# A nanobody against the helical face of a Pseudomonas peptidase

The target was a peptidase from Pseudomonas, or possibly a single domain of it. The binding site lay on helices, where acidic side chains surrounded a patch of glycines and hydrophobic residues.

Target sequence: MSLKKPNQQLRRDLKAIASNLEESCIDLGKLSEKLSDADAIALMGLVGTLYEEADRLVSYADEVKAGQINRNKPE

Starting nanobody (VHH): QLQLVESGGGLVQAGGSMRLSCAASRNFRRIYTGWHRQAPGKQRELVAKILVESIVYADSVKGRFTISRDNTKNTVYLQMNSLKVEDTAVYYCAAVVNPYSGLYWGQGTQVTVSS

Predicted complex (target, then binder):
């Protein structure tokens, strides 16, 4: 099933935002190197929340590809 | 429920090498994973950790130990080279999966380094 141009752009945007979140998680890992073990562990828990949001965005991009989410506005 | 199981411990002569494994009961995103150890009469101490993709070692093991992960096997490793008697301890792996699951610990594996 081919996607129309607005939906191709929407899918790309969702994946790009997810990728940006994942890169932020990597940077937070690096920034946490100097924290105490307790603080680093707590921060990694919050990083887990960010990964969950990235995964949701990828799931939405898959729904766009499957035709379950549609953008009908011209770009 | 996530479970962590350590393996690979045992008796080794000083100067030798040993690889520990920490297998997870299911696949999960490894955000934090670490190896800790506890020698008799001492407090548990950090050995090595992975913070997303960033790696930190305790000063006492830097250059001798290497932490790594194989996501295809849901397993984290600790390669221990140039072992010393003071490395004798029970080694535990730990992980954080997400903010709701807290910290998971394995049951530990004994490493004994003889002179």
């Amino acid at each position: 099933m081919s996607l129309k141009k607005p939906n191709q752009q929407l899918r790309r945007d969702l994946k790009a935002i997810a990728s940006n979140l994942e890169e932020s998680c990597i940077d937070l890992g690096k920034l946490s190197e100097k924290l105490s073990d307790a603080d680093a562990i707590a921060l990694m828990g919050l990083v887990g929340t960010l990964y969950e949001e990235a995964d949701r965005l990828v799931s939405y991009a898959d729904e766009v590809k499957a035709g379950q989410i549609n953008r009908n506005k011209p770009e | 429920q996530l479970q962590l199981v350590e393996s690979g411990g045992g008796l080794v002569q000083a100067g030798g090498s040993m690889r520990l494994s920490c297998a997870a009961s299911r696949n999960f995103r490894r955000i934090y994973t670490g190896w800790h150890r506890q020698a008799p009469g001492k407090q548990r101490e950090l050995v090595a950790k992975i913070l997303v993709e960033s790696i930190v070692y305790a000063d006492s093991v830097k250059g001798r130990f290497t932490i790594s992960r194989d996501n295809t096997k849901n397993t984290v490793y600790l390669q221990m080279n140039s072992l010393k008697v003071e490395d004798t301890a029970v080694y535990y792996c730990a992980a954080v999966v997400n903010p709701y699951s807290g910290l998971y610990w394995g049951q530990g594996t004994q490493v004994t380094v003889s002179s």

All structures and outcomes here were computed, and none was confirmed by experiment. Residues are numbered sequentially along each chain, not by an antibody scheme.

In the starting model, CDR1 lay across target Met44, Val47, Gly48 and Tyr51 and reached Asp55. CDR2 covered the target from Cys25 to Asp37 and also touched Met44 and Tyr51, while CDR3 rested near target Gly45 and Thr49. Each design was made from, and compared with, the best so far, called the incumbent.

## CDR1 at the acidic edge

Under the changes Arg29 to Asp in CDR1 and Asn98 to Phe in CDR3, predicted binding was far worse. Binder Arg29 had lain against target Tyr51 and formed a salt bridge with Asp55, whereas Asn98 had only grazed target Gly45 and Glu52. The new design could not be placed reliably. An aspartate facing Asp55 would probably be repelled, though the phenylalanine may have contributed.

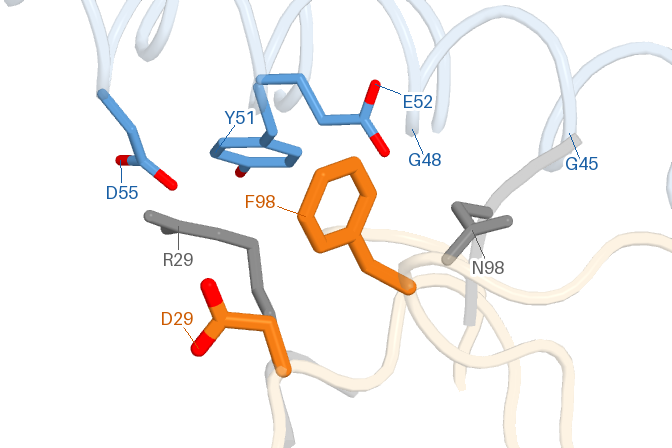
Arg29 to Asp and Asn98 to Phe are laid onto the earlier pose, with old side chains gray, new ones orange, and target Gly45, Gly48, Tyr51, Glu52 and Asp55 blue. Here and below, any dashes link polar atoms that lie close in one sampled model; the discussion ignores those that don't recur across predictions.

Against the target, Arg29 to Ser with Leu51 to Phe in CDR2 made for a far worse predicted binder. Again no dependable pose emerged. Serine lacks the charge and reach that had tied Arg29 to target Asp55, and phenylalanine is bulkier than the leucine that had fitted against target Gly29, Glu33 and Met44. Either could have done the damage.

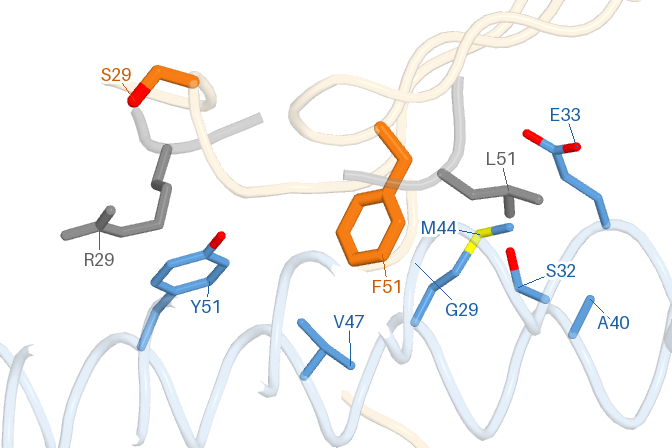
Arg29 to Ser and Leu51 to Phe are shown with target residues including Gly29, Glu33, Met44 and Tyr51.

With Arg29 to Lys and Val56 to Lys in CDR2, computed binding came out far weaker than for the incumbent, still the starting design. No trustworthy pose was available to explain it. Lysine kept the charge at position 29 but lacks the flat guanidinium group that suits an aromatic neighbour. Binder Val56 had rested on target Glu33, however, so its replacement could equally have been responsible.

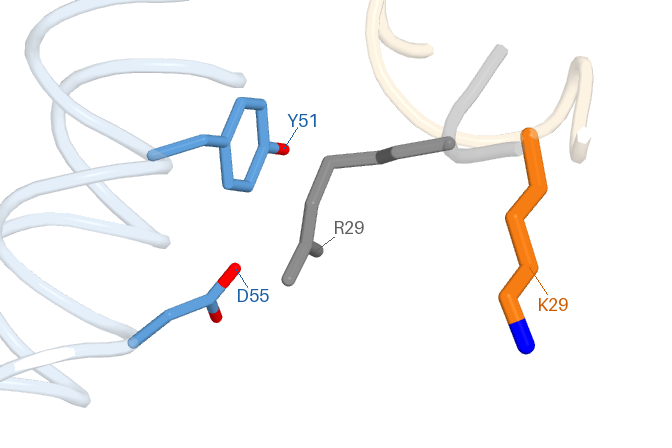
Arg29 to Lys is laid onto the earlier pose beside target Tyr51 and Asp55.

## CDR3 and CDR2 along the helices

In terms of predicted binding, Pro99 to Ala in CDR3 made the binder superior, and this design became the incumbent. Proline had sat against target Gly45, Gly48 and Thr49. Alanine touched target Leu46, and its backbone hydrogen-bonded to Thr49 and to the backbone of Gly45. Binder Asn98 also gained packing and a hydrogen bond with target Glu52. Proline has no amide hydrogen, so replacing it probably let the loop bond to the helix where glycine left the main chain accessible.

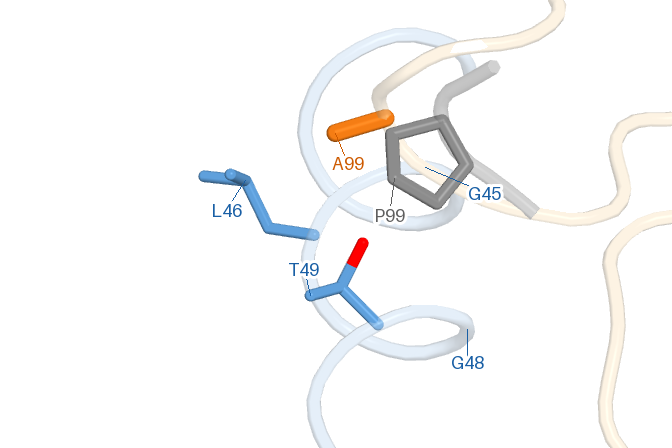
Pro99 to Ala is shown with target Gly45, Leu46, Gly48 and Thr49.

Under Leu51 to Val and Ser54 to Gly, both in CDR2, modelled binding was far worse. Valine still touched target Gly29 and Met44 but fell short of Ser32 and Glu33, which leucine had reached. Glycine gave up the serine's hydrogen bond to target Glu33, and binder Val52 came away from target Cys25. Together the changes seem to have loosened the loop's hold around Glu33.

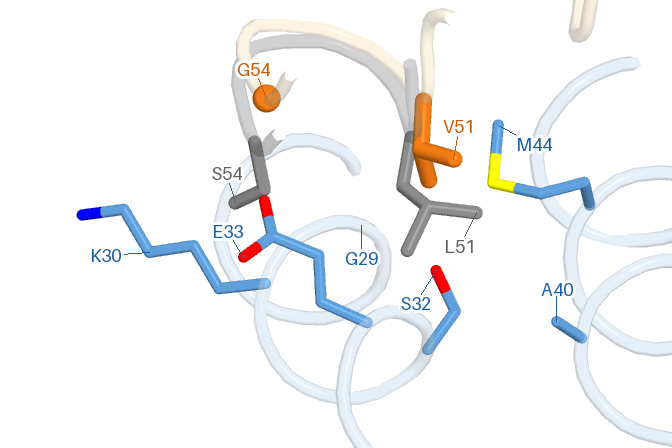
Leu51 to Val and Ser54 to Gly appear with target residues including Gly29, Ser32, Glu33 and Met44.

Arg30 to Trp in CDR1 with Tyr100 to Arg in CDR3 made for a better predicted binder, and both were carried forward. In the previous incumbent, Arg30 had lain on target Tyr51 and paired with Asp55, whereas tryptophan found no lasting contact. Position 100 traded packing on target Thr49 for a salt bridge with Glu52, and binder Ala99 settled onto target Gly45. The new salt bridge is the likelier explanation, but neither change was tested alone.

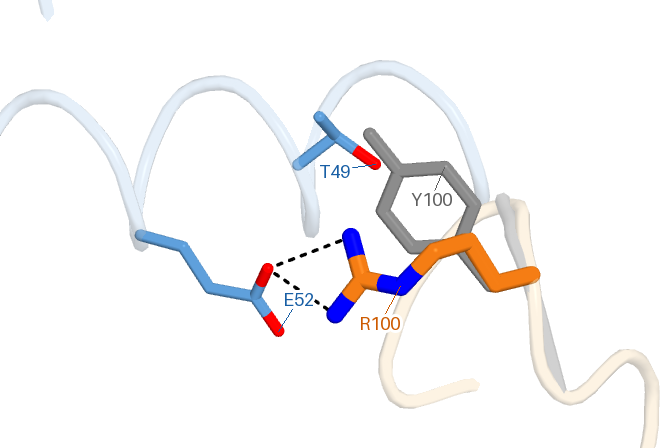
Tyr100 to Arg is shown with target Thr49 and Glu52.

With Leu51 to Thr and Val97 to Ile in CDR3, predicted binding came out weaker than for the incumbent. Threonine stayed against target Gly29 and Met44 and hydrogen-bonded to Ser32 and the Gly29 backbone, but no longer packed against Glu33. Position 97 only skimmed the target with either side chain. The polar bonds may not have repaid the loss of leucine's hydrophobic surface.

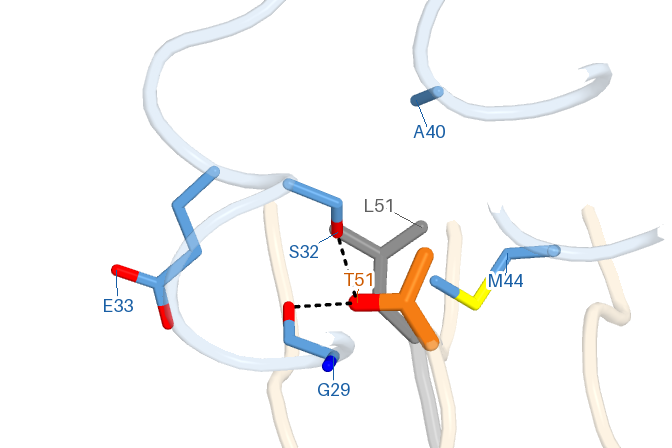
Leu51 to Thr is shown among target Gly29, Ser32, Glu33, Ala40 and Met44.

In terms of computed binding, Leu51 to Tyr left the binder on par with the incumbent, and leucine stayed. The ring kept target Gly29 and Met44 and exchanged Ser32 and Glu33 for Cys25 and Val47. CDR1 rearranged too: binder Trp30 met target Glu22, Ile26 and Tyr51, while binder Arg29 lost target Tyr51 and Asp55, and Ile31 left target Met44. Gains and losses apparently cancelled.

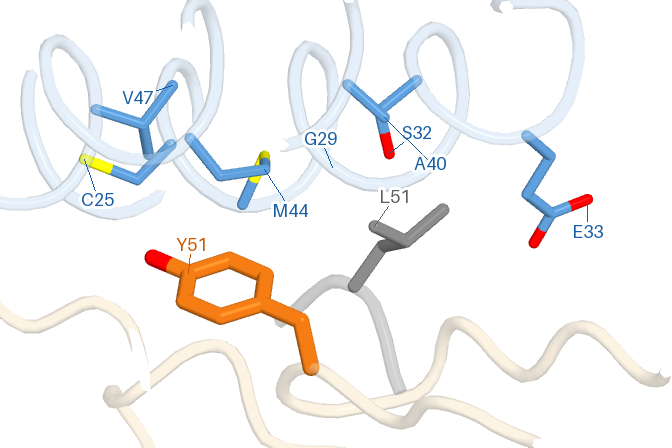
Leu51 to Tyr appears with target residues including Cys25, Gly29, Met44 and Val47.

## The surface around target Met44

Under Ile31 to Pro in CDR1 and Ala99 to Ser, predicted binding was better, and this design became the incumbent. Proline kept isoleucine's contacts with target Met44, Val47 and Gly48, though not Tyr51. Serine preserved alanine's backbone bonds and added a side-chain hydrogen bond to target Thr49. Elsewhere, binder Arg29 gained a salt bridge with target Glu22, and binder His36 lost a hydrogen bond to target Asp37. A stiffer CDR1, the new hydroxyl or both may have helped.

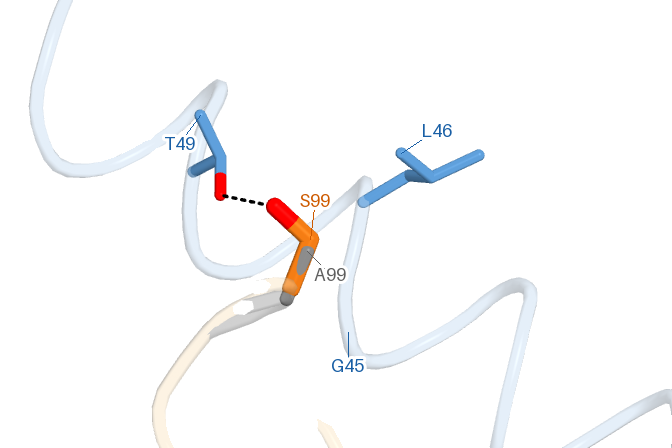
Ala99 to Ser is shown with target Gly45, Leu46 and Thr49.

Against the target, Leu51 to Phe with Ile55 to Val in CDR2 made for a worse modelled binder. Phenylalanine kept target Ser32, Glu33 and Met44 but lost Gly29, and position 55 had no persistent contact in either form. Despite some new packing by Pro31 and Asn98, binder Tyr32 lost its hydrogen bond to target Asp37, and Val52 and Val56 left target Cys25 and Glu33, respectively. Since tyrosine had been tolerated, ring size alone could not explain this.

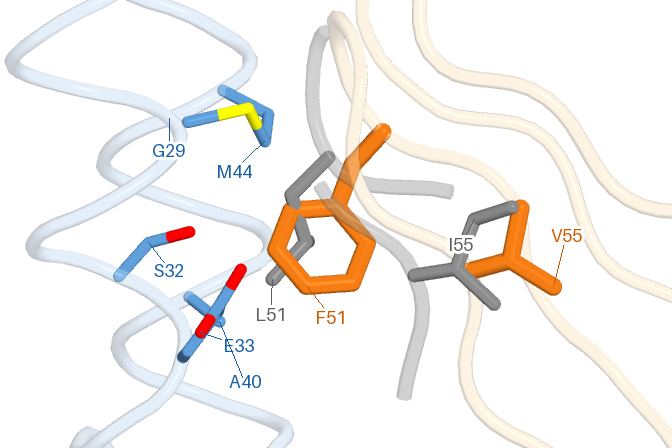
Leu51 to Phe and Ile55 to Val are shown with target Gly29, Ser32, Glu33, Ala40 and Met44.

With Tyr32 to Asn alone in CDR1, computed binding came out weaker than for the incumbent. The tyrosine had lain over target Ile41 and Met44 while hydrogen-bonding to Asp37. Asparagine retained only Met44, and binder Pro31 shifted from target Met44 to Tyr51. This spot appears to suit a long aromatic side chain with a polar tip, able to cover hydrophobic surface and still reach the acid.

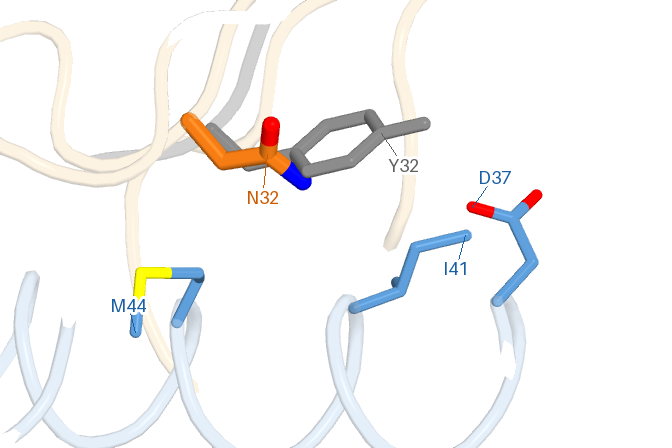
Tyr32 to Asn is shown with target Asp37, Ile41 and Met44.

In terms of predicted binding, Leu51 to Arg with Val52 to Trp made the binder far inferior to the incumbent. Arginine left leucine's seat to pair with target Asp37, touch Ala40 and hydrogen-bond to the backbone of Ser32, Glu33 and Leu35. Tryptophan kept valine's contacts with target Cys25, Ile26 and Gly29 and added Met44 and Tyr51. Yet binder Pro31, Glu53 and Ser54 lost their packing on target Gly48, Ile26 and Glu33, respectively. The bulk may have disturbed the fit, though the contacts did not readily explain so large a drop.

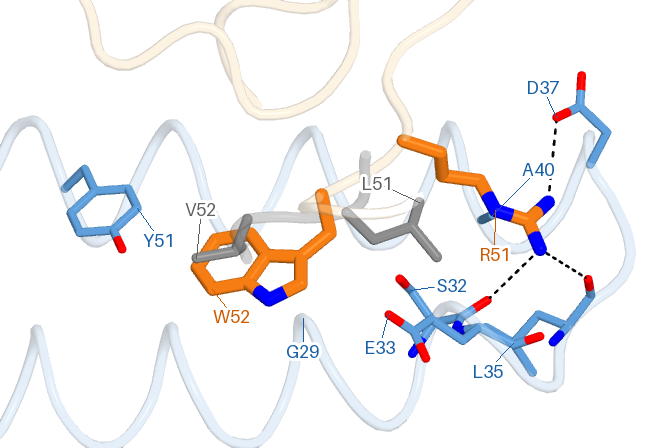
Leu51 to Arg and Val52 to Trp appear with target residues including Gly29, Glu33, Asp37 and Tyr51.

## CDR3 over target Gly45 and Thr49

Under Ser99 to Pro and Arg100 to Tyr, which restored the starting CDR3, modelled binding was worse. Proline still touched target Gly45 and Leu46, but the hydrogen bonds to Gly45 and Thr49 disappeared. Tyrosine made no stable contact in place of the salt bridge to target Glu52, and binder Asn98 also let go of that glutamate. This supported the idea that the loop's polar contacts mattered, without separating the changes.

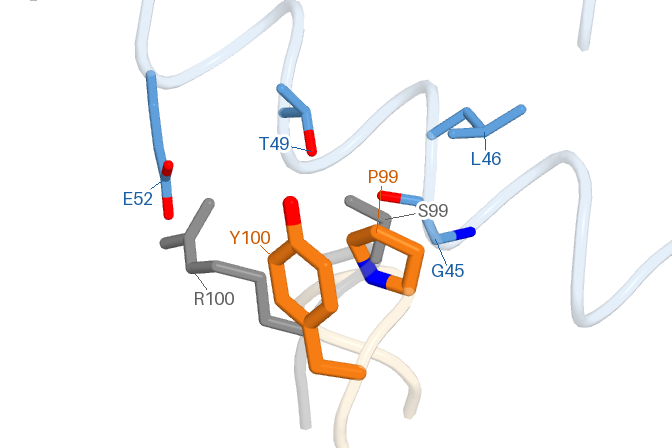
Ser99 to Pro and Arg100 to Tyr are shown with target Gly45, Leu46, Thr49 and Glu52.

Ser99 to Met made for an essentially unchanged binder in the prediction, and serine was retained. Methionine lost the side-chain hydrogen bond to target Thr49 but kept the backbone bonds and the packing on Gly45 and Leu46. Position 99 therefore seemed to work mainly through its main chain, with the hydroxyl dispensable.

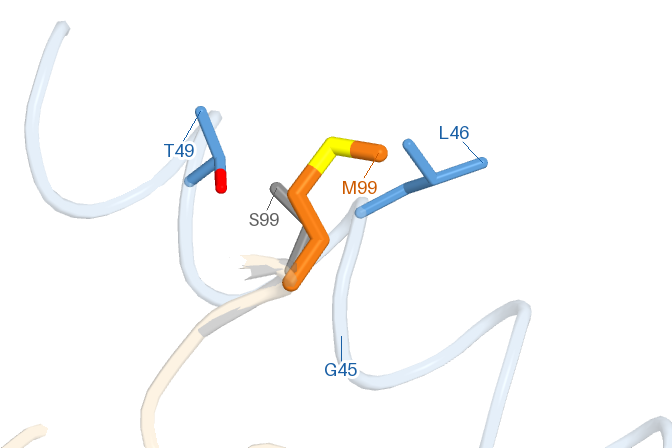
Ser99 to Met is shown with target Gly45, Leu46 and Thr49.

## The hydrophobic centre and its rim

With Pro31 to Gly and Val96 to Ala in CDR3, predicted binding came out weaker than for the incumbent. Proline had pressed on target Met44, Val47 and Gly48, whereas glycine merely brushed the surface, as position 96 did before and after. Binder Tyr32 lost its bond to target Asp37, and Asn98 and Ser99 lost packing on target Glu52 and Gly45, respectively. Less hydrophobic surface and a more flexible CDR1 are plausible causes.

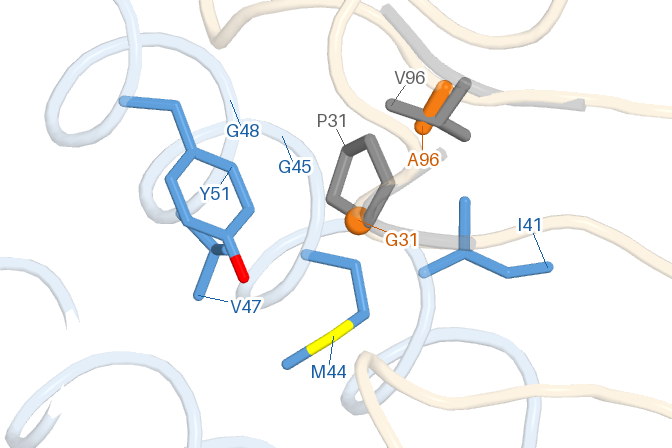
Pro31 to Gly and Val96 to Ala appear with target residues including Ile41, Met44, Val47 and Gly48.

In terms of computed binding, Tyr32 to Asp with Val52 to Ala made the binder far inferior to the incumbent. Aspartate kept only target Met44, and alanine hardly reached target Cys25, Ile26 and Gly29, where valine had nestled. Binder Lys49 lost its salt bridge to target Asp37, and Pro31 and Ser54 lost packing as well. Shrinking both side chains probably hollowed the interface, and a new negative charge near Asp37 may have added repulsion.

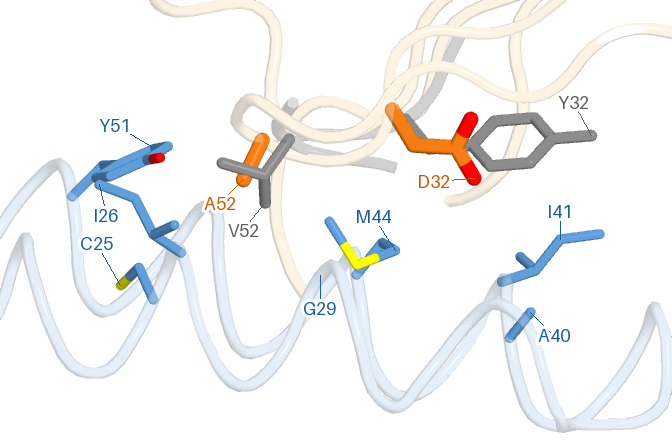
Tyr32 to Asp and Val52 to Ala appear with target residues including Cys25, Ile26, Ile41 and Met44.

Under Arg29 to Ser and Ser99 to Pro, predicted binding was far worse. In the incumbent, Arg29 had bridged target Glu22 and Asp55 while leaning on Tyr51, and Ser99 had hydrogen-bonded to target Gly45 and Thr49. The new design gave no convincing pose, perhaps because CDR1 and CDR3 were weakened at once.

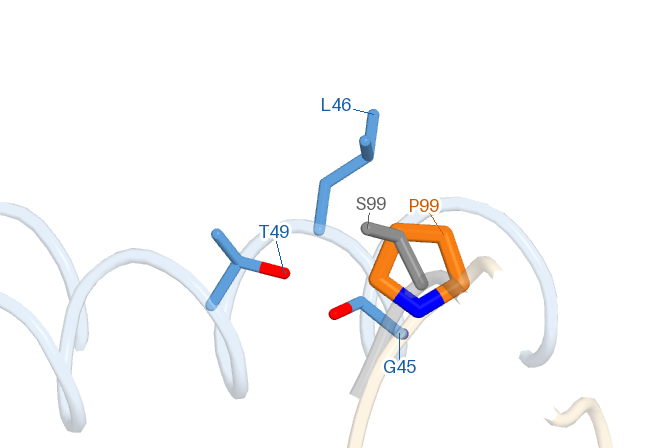
Ser99 to Pro is shown with target Gly45, Leu46 and Thr49.

Against the target, Leu51 to Lys alone made for a worse modelled binder. Lysine hydrogen-bonded to target Ser32 and still touched Met44, but lost Gly29 and Glu33 and formed no salt bridge. Binder Tyr32, Val56 and Leu103 lost contacts with target Asp37, Glu33 and Ile41, respectively. Despite the nearby acids, this position seemed to reward a close fit more than positive charge.

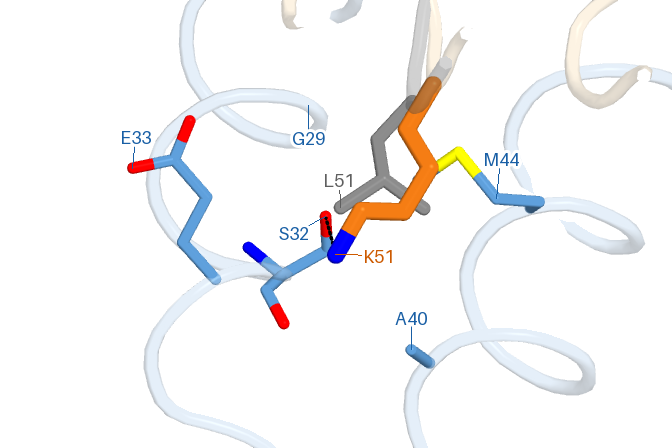
Leu51 to Lys is shown among target Gly29, Ser32, Glu33, Ala40 and Met44.

## The whole interface

The best design overall was the one that introduced Ile31 to Pro and Ala99 to Ser. Relative to the start it carried Arg30 to Trp, Ile31 to Pro, Pro99 to Ser and Tyr100 to Arg. Its predicted binding was far better than the starting design's, and its interface was modelled with confidence.

Final nanobody: QLQLVESGGGLVQAGGSMRLSCAASRNFRWPYTGWHRQAPGKQRELVAKILVESIVYADSVKGRFTISRDNTKNTVYLQMNSLKVEDTAVYYCAAVVNSRSGLYWGQGTQVTVSS

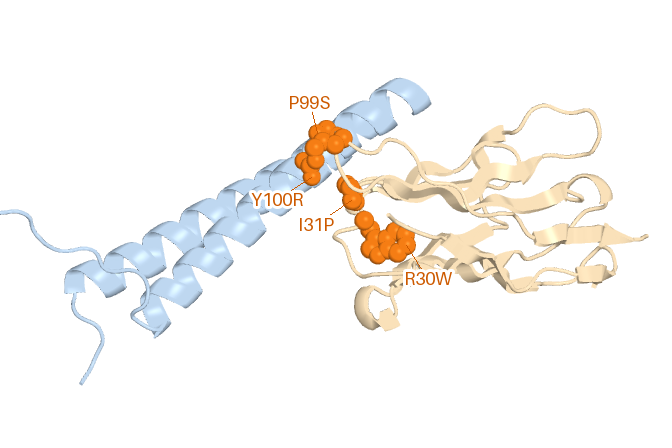
The final complex is shown with the target pale blue, the binder pale orange, and side chains that differ from the start as orange spheres.

At the acidic rim, the predictions favored complementary charge: binder Arg29 facing target Glu22 and Asp55, Lys49 facing Asp37, and Arg100 facing Glu52. Every design that replaced Arg29 lost a reliable pose, although each carried another change, and Lys49 was never varied.

In the centre they favored close packing, with binder Pro31 and Tyr32 over target Met44, Val52 against target Cys25 and Ile26, and Ser54 and Val56 beside target Glu33. Nothing tried at binder position 51 improved on leucine, and only tyrosine matched it. At position 99 they favored a backbone free to hydrogen-bond with target Gly45, which alanine, serine and methionine all provided.

The things to avoid, on these predictions, were proline at binder position 99, a short polar residue at 32, positive charge at 51, and combinations that trimmed the packing side chains to glycine or alanine. New hydrogen bonds did not rescue designs that gave up the close fit of CDR2.